The target was molybdenum cofactor biosynthesis bifunctional protein.

Target sequence: MSQEQQAAVITVSDRSAAGHREDLSGPLAVQLLTDRGWRCRTAVVPDEVADIRAAVRAEVARGARLVVTSGGTGVSPRDVTPEAMDGLFDKELPGVADALRRRGESATAHALLSRGRAGTAGGAFVVNLPGSPGGVRDGIPLVAMLAEHVLDQLGGEDHA

Starting binder sequence: MTEEELIKLINKLFFQFAVRLEKDPLYPQNEENFKEFVKEFIEIEGELKEFEFTDEVLKTGYKYFKAEMDDGDRVDDELDELFDKVIKLLIENQ

In silico complex, binder last:
Amino acid sequence: MSQEQQAAVITVSDRSAAGHREDLSGPLAVQLLTDRGWRCRTAVVPDEVADIRAAVRAEVARGARLVVTSGGTGVSPRDVTPEAMDGLFDKELPGVADALRRRGESATAHALLSRGRAGTAGGAFVVNLPGSPGGVRDGIPLVAMLAEHVLDQLGGEDHA
Amino acid sequence: MTEEELIKLINKLFFQFAVRLEKDPLYPQNEENFKEFVKEFIEIEGELKEFEFTDEVLKTGYKYFKAEMDDGDRVDDELDELFDKVIKLLIENQ
């Protein structure tokens, strides 16, 4: 039986709430993590390096063991989530980011344009996902599976 | 019902379809399953029975959903146009 683990889902979006179309990605990420036993907190921040960084740090400080960002990973001038990670990681995990791009590639070649990053920070696993619901759907199962191993290593456990 | 209430139900429809696809591995993402899901959703949300879900509504809705799932963070203007078209068509057919 896994212990209850706290996660945070941070939606990175400048999009106004005035539009008729609602965000699918944040709620889908929460649903998929909750289905896998995570207790989730949510936040929405604009595409600003300082706001993204502060939100990630705040959730880690609150005890989140998994922090997922959604959005801001492309090549648009407004896409700055990877830059918000600068100086935040204790250890970067580029293989995780590469695997996530490969999973998205099977659904759409545009997944290769993601500049998302992953790493550890302050006892948490932190992962950038695309803002699309498909990217969340494809990524969360892998992220949740890897989180168990990452957190085991952060606790000093060794399965080898 | 009001336009705001319709918009809320249509957003719920798309979200629940996304959840259904994740929860049921024998239920692939395609237009046929979307159309069947819409029928199921209308039976549950009976207030939607006052609207006609024509083939054009269903095709536009699926086009919206597929584009949202594939490229939602890159094509916001197109997605807004498709979503608003679904709402417009439903209201016009009321």

All structures and changes in binding described here were predicted by computation, and none was measured.

## Candidate 1

With p.Asp71Gln in helix 4, the design was expected to bind about as well as the starting sequence. Binder Asp71 had hydrogen-bonded to target His110, whereas glutamine rested against it, and binder Asp73 lost its packing against target Gly131. The charge at position 71 appeared dispensable. The starting design remained the incumbent.

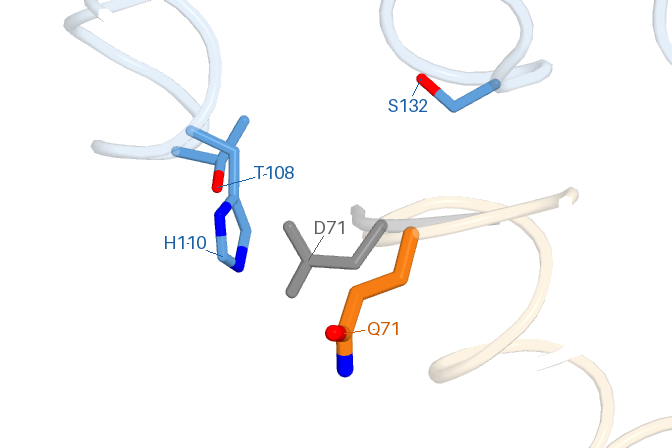
Replacement p.Asp71Gln, with the old side chain in gray, the new one in orange, and target Thr108, His110 and Ser132 in blue. Dashes in these pictures mark polar contacts in a single prediction; some don't hold up in repeat predictions, and the text doesn't count them.

## Candidate 2

The helix 1 pair p.Asn11Leu and p.Phe15Tyr was expected to give a much weaker binder. In the incumbent, Asn11 hydrogen-bonded to the backbone of target His20 and Glu22, and binder Phe15 lay against target Leu24, Pro27 and Leu28. The candidate could not be placed reliably. A leucine side chain cannot form hydrogen bonds, a plausible cause, but neither replacement was isolated.

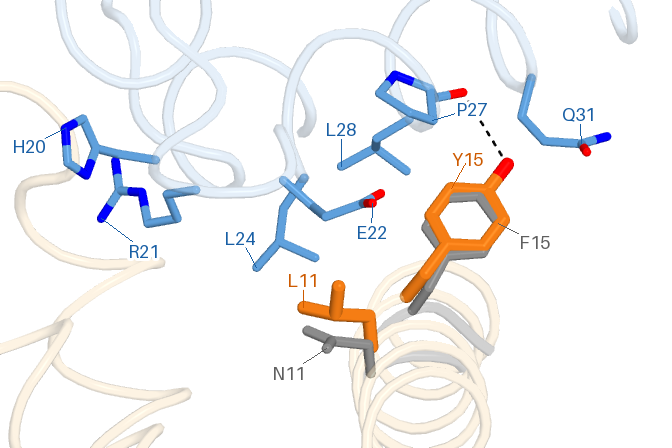
Replacements p.Phe15Tyr and p.Asn11Leu with target His20, Glu22, Leu24, Pro27 and Leu28.

## Candidate 3

Combining p.Asp71Gln with p.Leu79Trp produced what was expected to be a far weaker binder, with no dependable bound structure. Binder Leu79, in helix 5, had packed against target Arg21. Because p.Asp71Gln alone was neutral, the bulky tryptophan was the likelier cause.

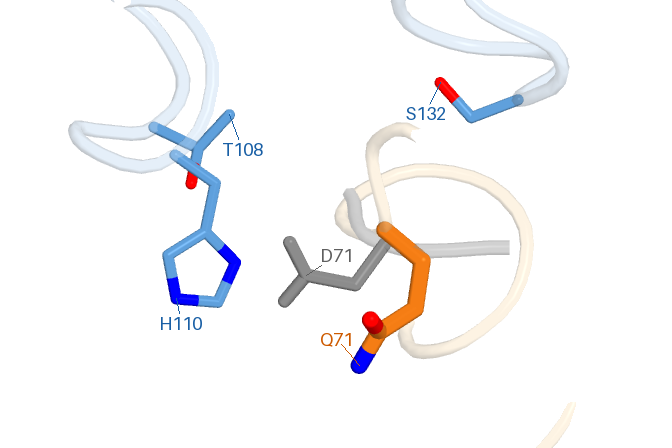
Replacement p.Asp71Gln with target Thr108, His110 and Ser132.

## Candidate 4

The candidate carrying p.Leu21Trp, p.Glu22Ala, p.Asp71Ile and p.Asp73Pro was expected to be a stronger binder and became the incumbent. In binder helix 1, Trp21 reached target Pro133, Gly134 and Arg137, where leucine had made no lasting contact. Binder Ala22 lay against target Leu28 and Arg137, giving up the glutamate's contact with target Leu32 and salt bridge to Arg36.

Binder Ile71 lost the hydrogen bond to target His110. In the following loop, binder Pro73 exchanged the aspartate's contacts with target Gly131 for packing against Ser13 and Asp23 and a backbone hydrogen bond to Ser13. The binder shifted, its Gly72 and Arg74 backbones bonding to target Arg21 and its Val75 meeting target Arg15. Proline may have shaped the loop favorably, although no single replacement could be credited.

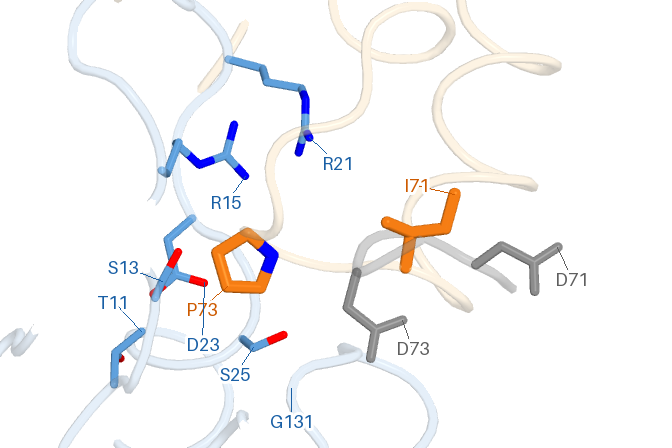
Replacements p.Asp73Pro and p.Asp71Ile with target Ser13, Arg15, Arg21, Asp23 and Gly131, the old binder superposed on the new pose.

## Candidate 5

Together, p.Lys23Asn, p.Tyr64Gln, p.Gly72Trp and p.Asp76Glu were expected to make a much weaker binder. The incumbent's Lys23 formed a salt bridge with target Asp35, while its Tyr64, Gly72 and, marginally, Asp76 contacted target Arg21. No trustworthy complex emerged, so disruption around that arginine remained a conjecture.

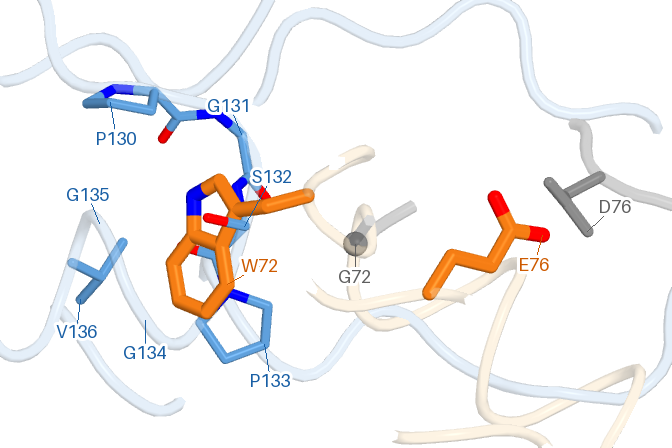
Replacements p.Gly72Trp and p.Asp76Glu with target Pro130 to Val136, the variant superposed on the earlier pose.

## Candidate 6

On its own, p.Asn11Gln was expected to yield a far weaker binder. Glutamine kept none of the asparagine's hydrogen bonds to the backbone of target His20 and Glu22. Binder Ile7, Tyr64 and Met69 also lost contacts with target His20, Arg21 and Gly134, respectively. Since the amide was retained, the extra methylene probably carried it out of bonding position.

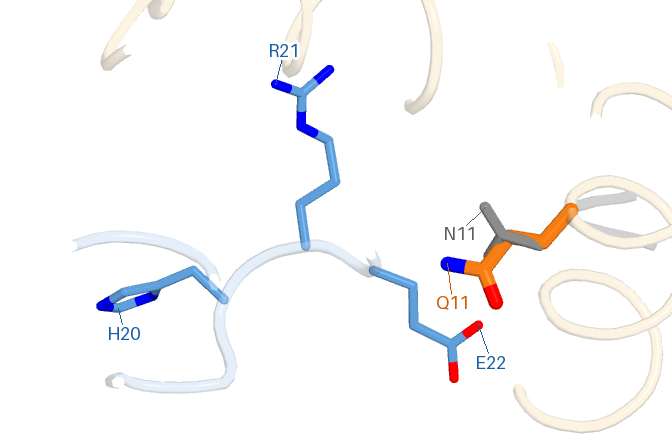
Replacement p.Asn11Gln with target His20, Arg21 and Glu22.

## Candidate 7

With p.Phe65Ile, p.Pro73Asp, p.Arg74Gly and p.Asp76Glu, the design was expected to be a weaker binder. Binder Asp73 returned to target Gly131, and the loop lost its backbone bonds to target Arg21 and its packing against target Arg15. Binder Ile65 and Glu76 only grazed the target. Undoing the loop arrangement may have accounted for the decline.

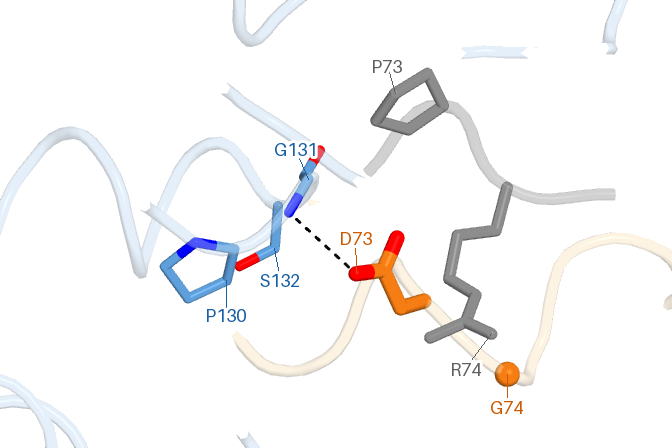
Replacements p.Pro73Asp and p.Arg74Gly with target Pro130, Gly131 and Ser132, the old binder superposed on the new pose.

## Candidate 8

The set p.Asn11Leu, p.Ala22Glu, p.Glu68Tyr and p.Gly72Tyr was expected to give a much weaker binder, and its placement was uncertain. It removed the amide of binder Asn11 and the charge through which binder Glu68 paired with target Arg21, while enlarging the small interface residues at binder positions 22 and 72. Any of these could have contributed.

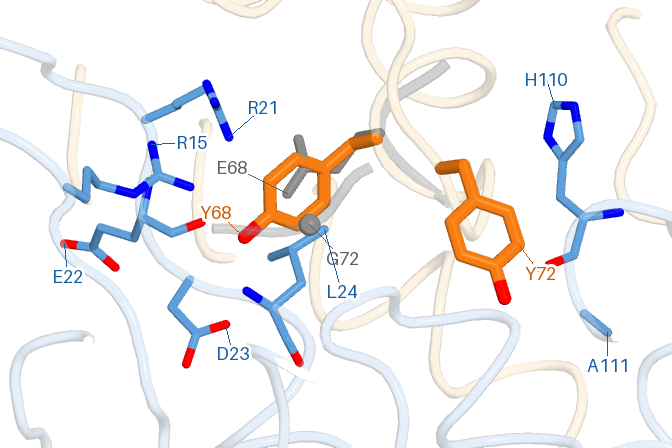
Replacements p.Gly72Tyr and p.Glu68Tyr with target Arg15, Arg21, Leu24 and His110, the variant superposed on the earlier pose.

## Candidate 9

Bearing only p.Phe65Ile in helix 4, this candidate was expected to be a far weaker binder. Phenylalanine had made no persistent target contact, and isoleucine merely brushed target Leu24. Nevertheless, binder Ile7 left target His20, and binder Asn11 lost its bonds to the target backbone. Local contacts did not explain this, suggesting an indirect effect on helix packing in this incumbent.

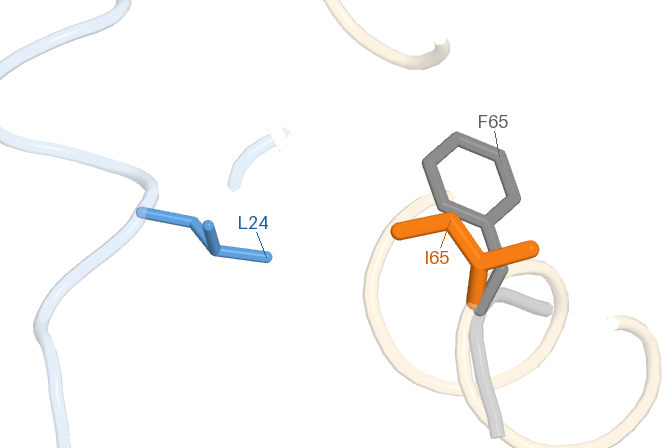
Replacement p.Phe65Ile with target Leu24.

## Candidate 10

Introducing p.Asn11Lys, p.Tyr64Gln, p.Met69Trp and p.Pro73Trp was expected to produce a much weaker binder. In a shifted pose, binder Trp69 added contacts with target Leu28 and Arg137, and binder Trp73 lay against target Arg21 and Asp23. However, binder Lys11 lacked the asparagine's hydrogen bonds, and target Arg21 lost its packing with binder position 64 and its salt bridge to binder Glu68. The added bulk apparently did not compensate.

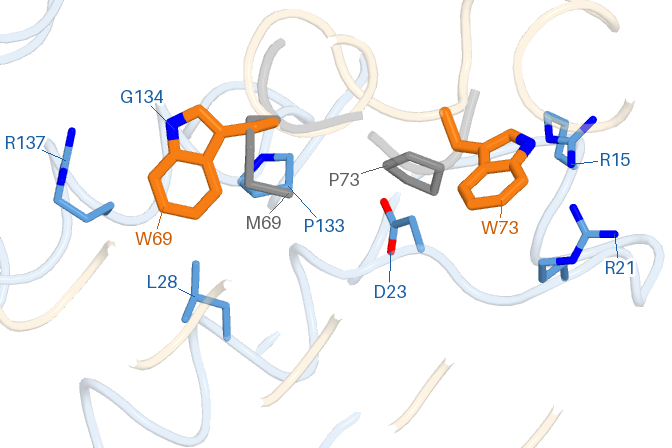
Replacements p.Pro73Trp and p.Met69Trp with target Arg21, Asp23, Leu28, Pro133 and Arg137.

## Candidate 11

With p.Phe15Pro and p.Ala18Thr, a far weaker binder was expected, and no reliable pose was obtained. Binder Phe15 had covered target Leu24, Pro27 and Leu28, with binder Ala18 at the edge of that patch. Proline probably both removed this cover and distorted helix 1, although threonine's share was unknown.

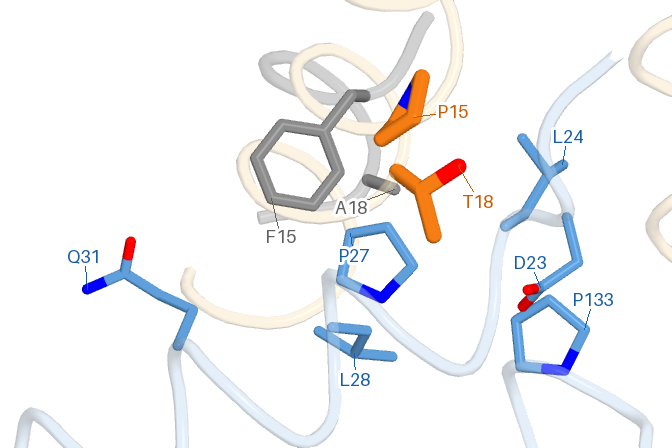
Replacements p.Phe15Pro and p.Ala18Thr with target Leu24, Pro27, Leu28 and Gln31.

## Candidate 12

The single replacement p.Phe15Met was expected to give a weaker binder. Methionine contacted the same target residues, Leu24, Pro27 and Leu28, and binder Pro73 gained contact with target Gly131, so the contacts offered no explanation. A rigid aromatic ring may have covered the hydrophobic patch better than a flexible chain.

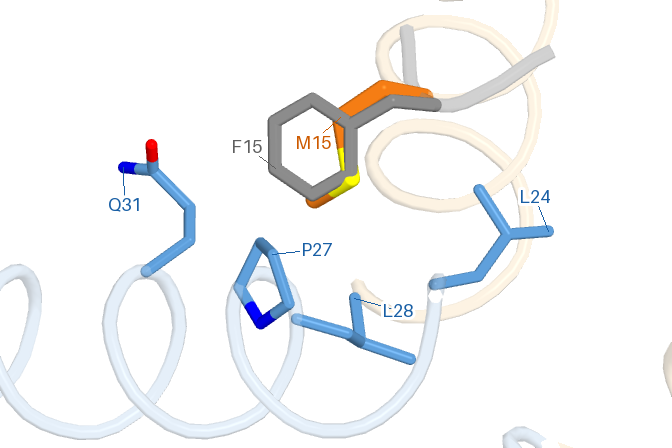
Replacement p.Phe15Met with target Leu24, Pro27, Leu28 and Gln31.

## Candidate 13

The design combining p.Asn11Gln, p.Trp21Leu, p.Lys23Arg and p.Glu68Tyr was expected to be a weaker binder. On the binder, Gln11 again lacked the asparagine's hydrogen bonds, Leu21 withdrew from the interface, and Arg23 kept the salt bridge to target Asp35. Binder Tyr68 traded a salt bridge with target Arg21 for packing, and hydrogen-bonded to the backbone of target Glu22 and Leu24. Those bonds may explain why the decline was smaller than with p.Asn11Gln alone, but tyrosine was not tested separately.

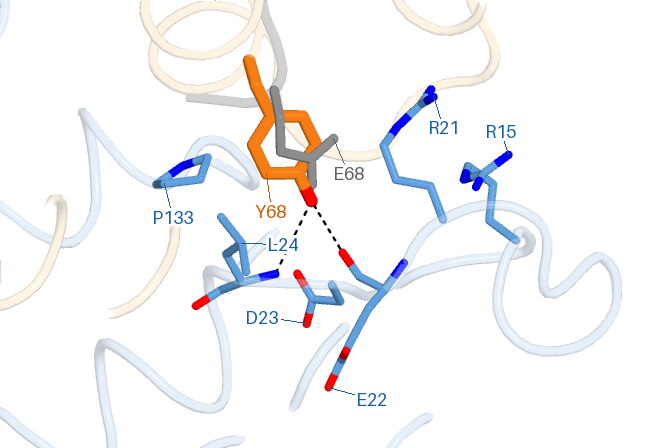
Replacement p.Glu68Tyr with target Arg21, Glu22, Leu24 and Pro133.

## Candidate 14

With the loop replacement p.Arg74Ala, the candidate was expected to be a stronger binder and became the incumbent. Binder positions 72 and 74 lost their backbone bonds to target Arg21, and binder Pro73 left target Ser13. In exchange, binder Asp76 formed a salt bridge with target Arg21, and binder Glu68 met target Pro133. Removing a positive charge from a loop facing target Arg15 and Arg21 may have reduced repulsion, though glycine here had not rescued candidate 7.

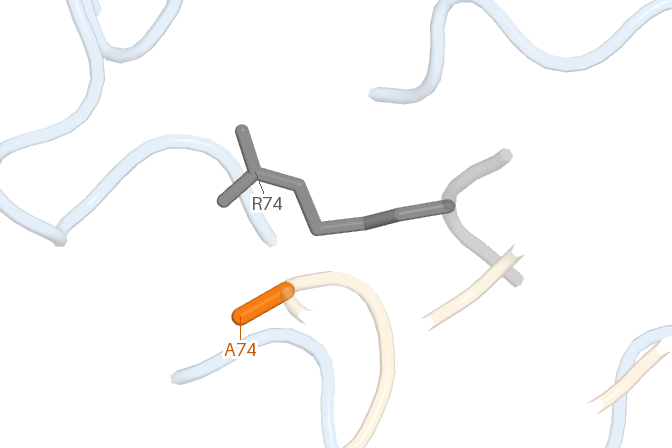
Replacement p.Arg74Ala, the old binder superposed on the new pose, with no target residue near enough to draw.

## Candidate 15

Pairing p.Trp21Leu with p.Phe65Ile was expected to make a stronger binder, and both were carried forward. Binder Trp21 had contacted target Gly134 and Arg137, whereas leucine only skimmed Arg137. Binder Ile65 again lightly touched target Leu24. These contacts did not account for the gain. Given candidate 9, the effect of isoleucine seemed to depend on its background, perhaps on Leu21 or Ala74 in the binder.

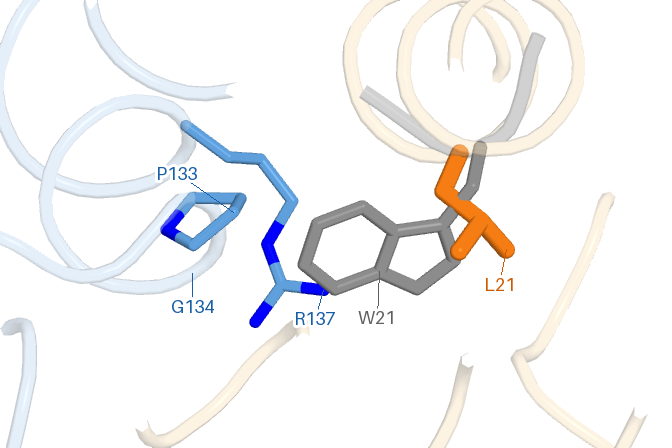
Replacement p.Trp21Leu with target Pro133, Gly134 and Arg137.

## Candidate 16

Replacements p.Asn11Leu and p.Asp70Ser were expected to yield a much weaker binder. Binder Leu11 rested against target Arg21 without the asparagine's hydrogen bonds. The binder moved, separating its Ile7 and Phe83 from target His20 and its Leu79 from target Arg21. A new backbone bond from binder Ser70 to target Ser132 seemingly could not offset these losses.

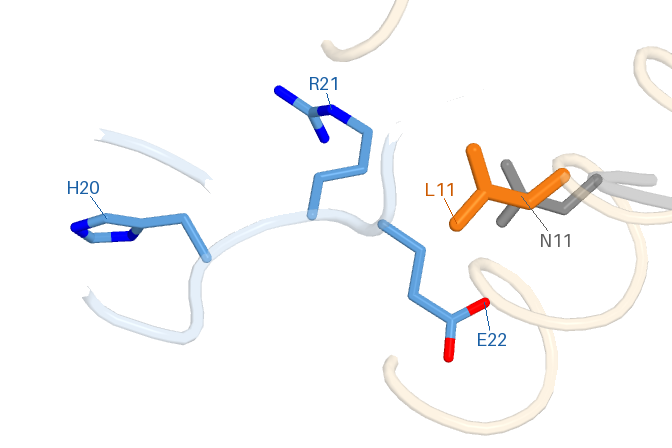
Replacement p.Asn11Leu with target His20, Arg21 and Glu22.

## Candidate 17

With p.Asp70Pro, p.Pro73Gly, p.Val75Thr and p.Leu79Glu, the candidate was expected to be a far weaker binder. Binder positions 73, 75 and 79 gave up their packing against target Ser13, Asp23, Arg15 and Arg21, and binder Asn11 lost its hydrogen bonds. New contacts included a backbone bond from binder Pro70 to target Ser132, but a more flexible, more polar loop may have unseated the binder.

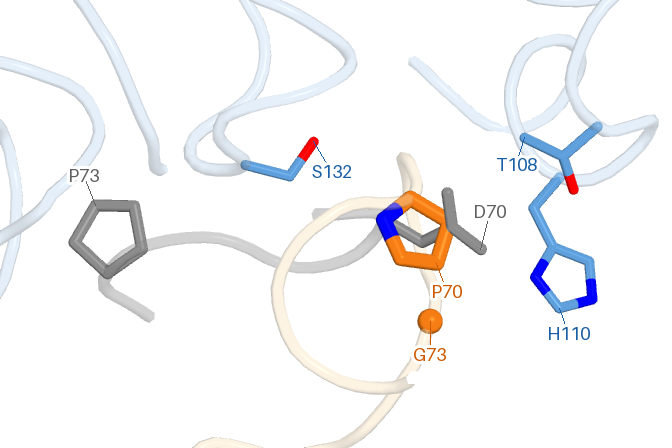
Replacements p.Pro73Gly and p.Asp70Pro with target Thr108, His110 and Ser132, the old binder superposed on the new pose.

## Final design

Candidate 15 was the best overall and was expected to be a much stronger binder than the starting design. It carried p.Glu22Ala, p.Phe65Ile, p.Asp71Ile, p.Asp73Pro and p.Arg74Ala, with position 21 restored to leucine.

Final binder sequence: MTEEELIKLINKLFFQFAVRLAKDPLYPQNEENFKEFVKEFIEIEGELKEFEFTDEVLKTGYKYIKAEMDIGPAVDDELDELFDKVIKLLIENQ

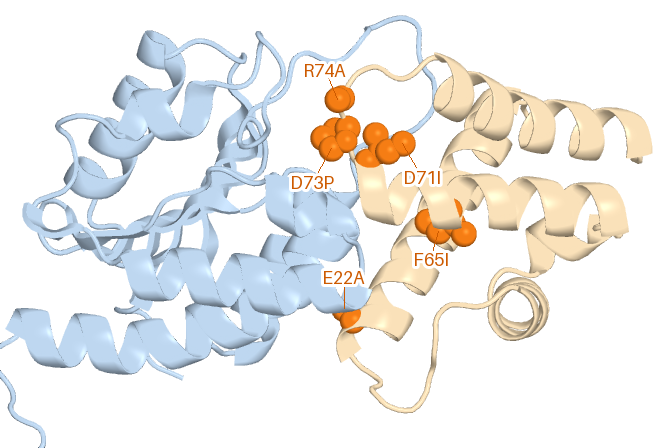
The final complex, with the target in pale blue, the binder in pale orange, and side chains differing from the start as orange spheres.

## What the predictions favored

The predictions favored a binder that gripped the target loop from His20 to Glu22. Asparagine at binder position 11 bonded to that backbone, and every candidate with leucine, glutamine or lysine there fared worse. Target Arg21 was enclosed by binder Tyr64, Leu79 and Phe83 and paired with the acidic binder residues Glu68 and Asp80, while binder Ile7, Phe83 and Asp84 met target His20.

Phenylalanine was preferred at binder position 15, over target Leu24, Pro27 and Leu28. The best design also placed its small Ala22 against target Leu28, Leu32 and Arg137, its Lys23 opposite target Asp35, and its Met69 on target Pro133. Its loop of Gly72, Pro73, Ala74 and Val75 lay along target Ser13, Arg15, Arg21 and Asp23, although only the alanine was tested alone.

The predictions argued against replacing binder Asn11 or Phe15, keeping arginine at 74, or introducing Ile65 alongside Trp21 and Arg74. They also disfavored combinations that put proline in helix 1 or large aromatic side chains at binder positions 72, 73 or 79.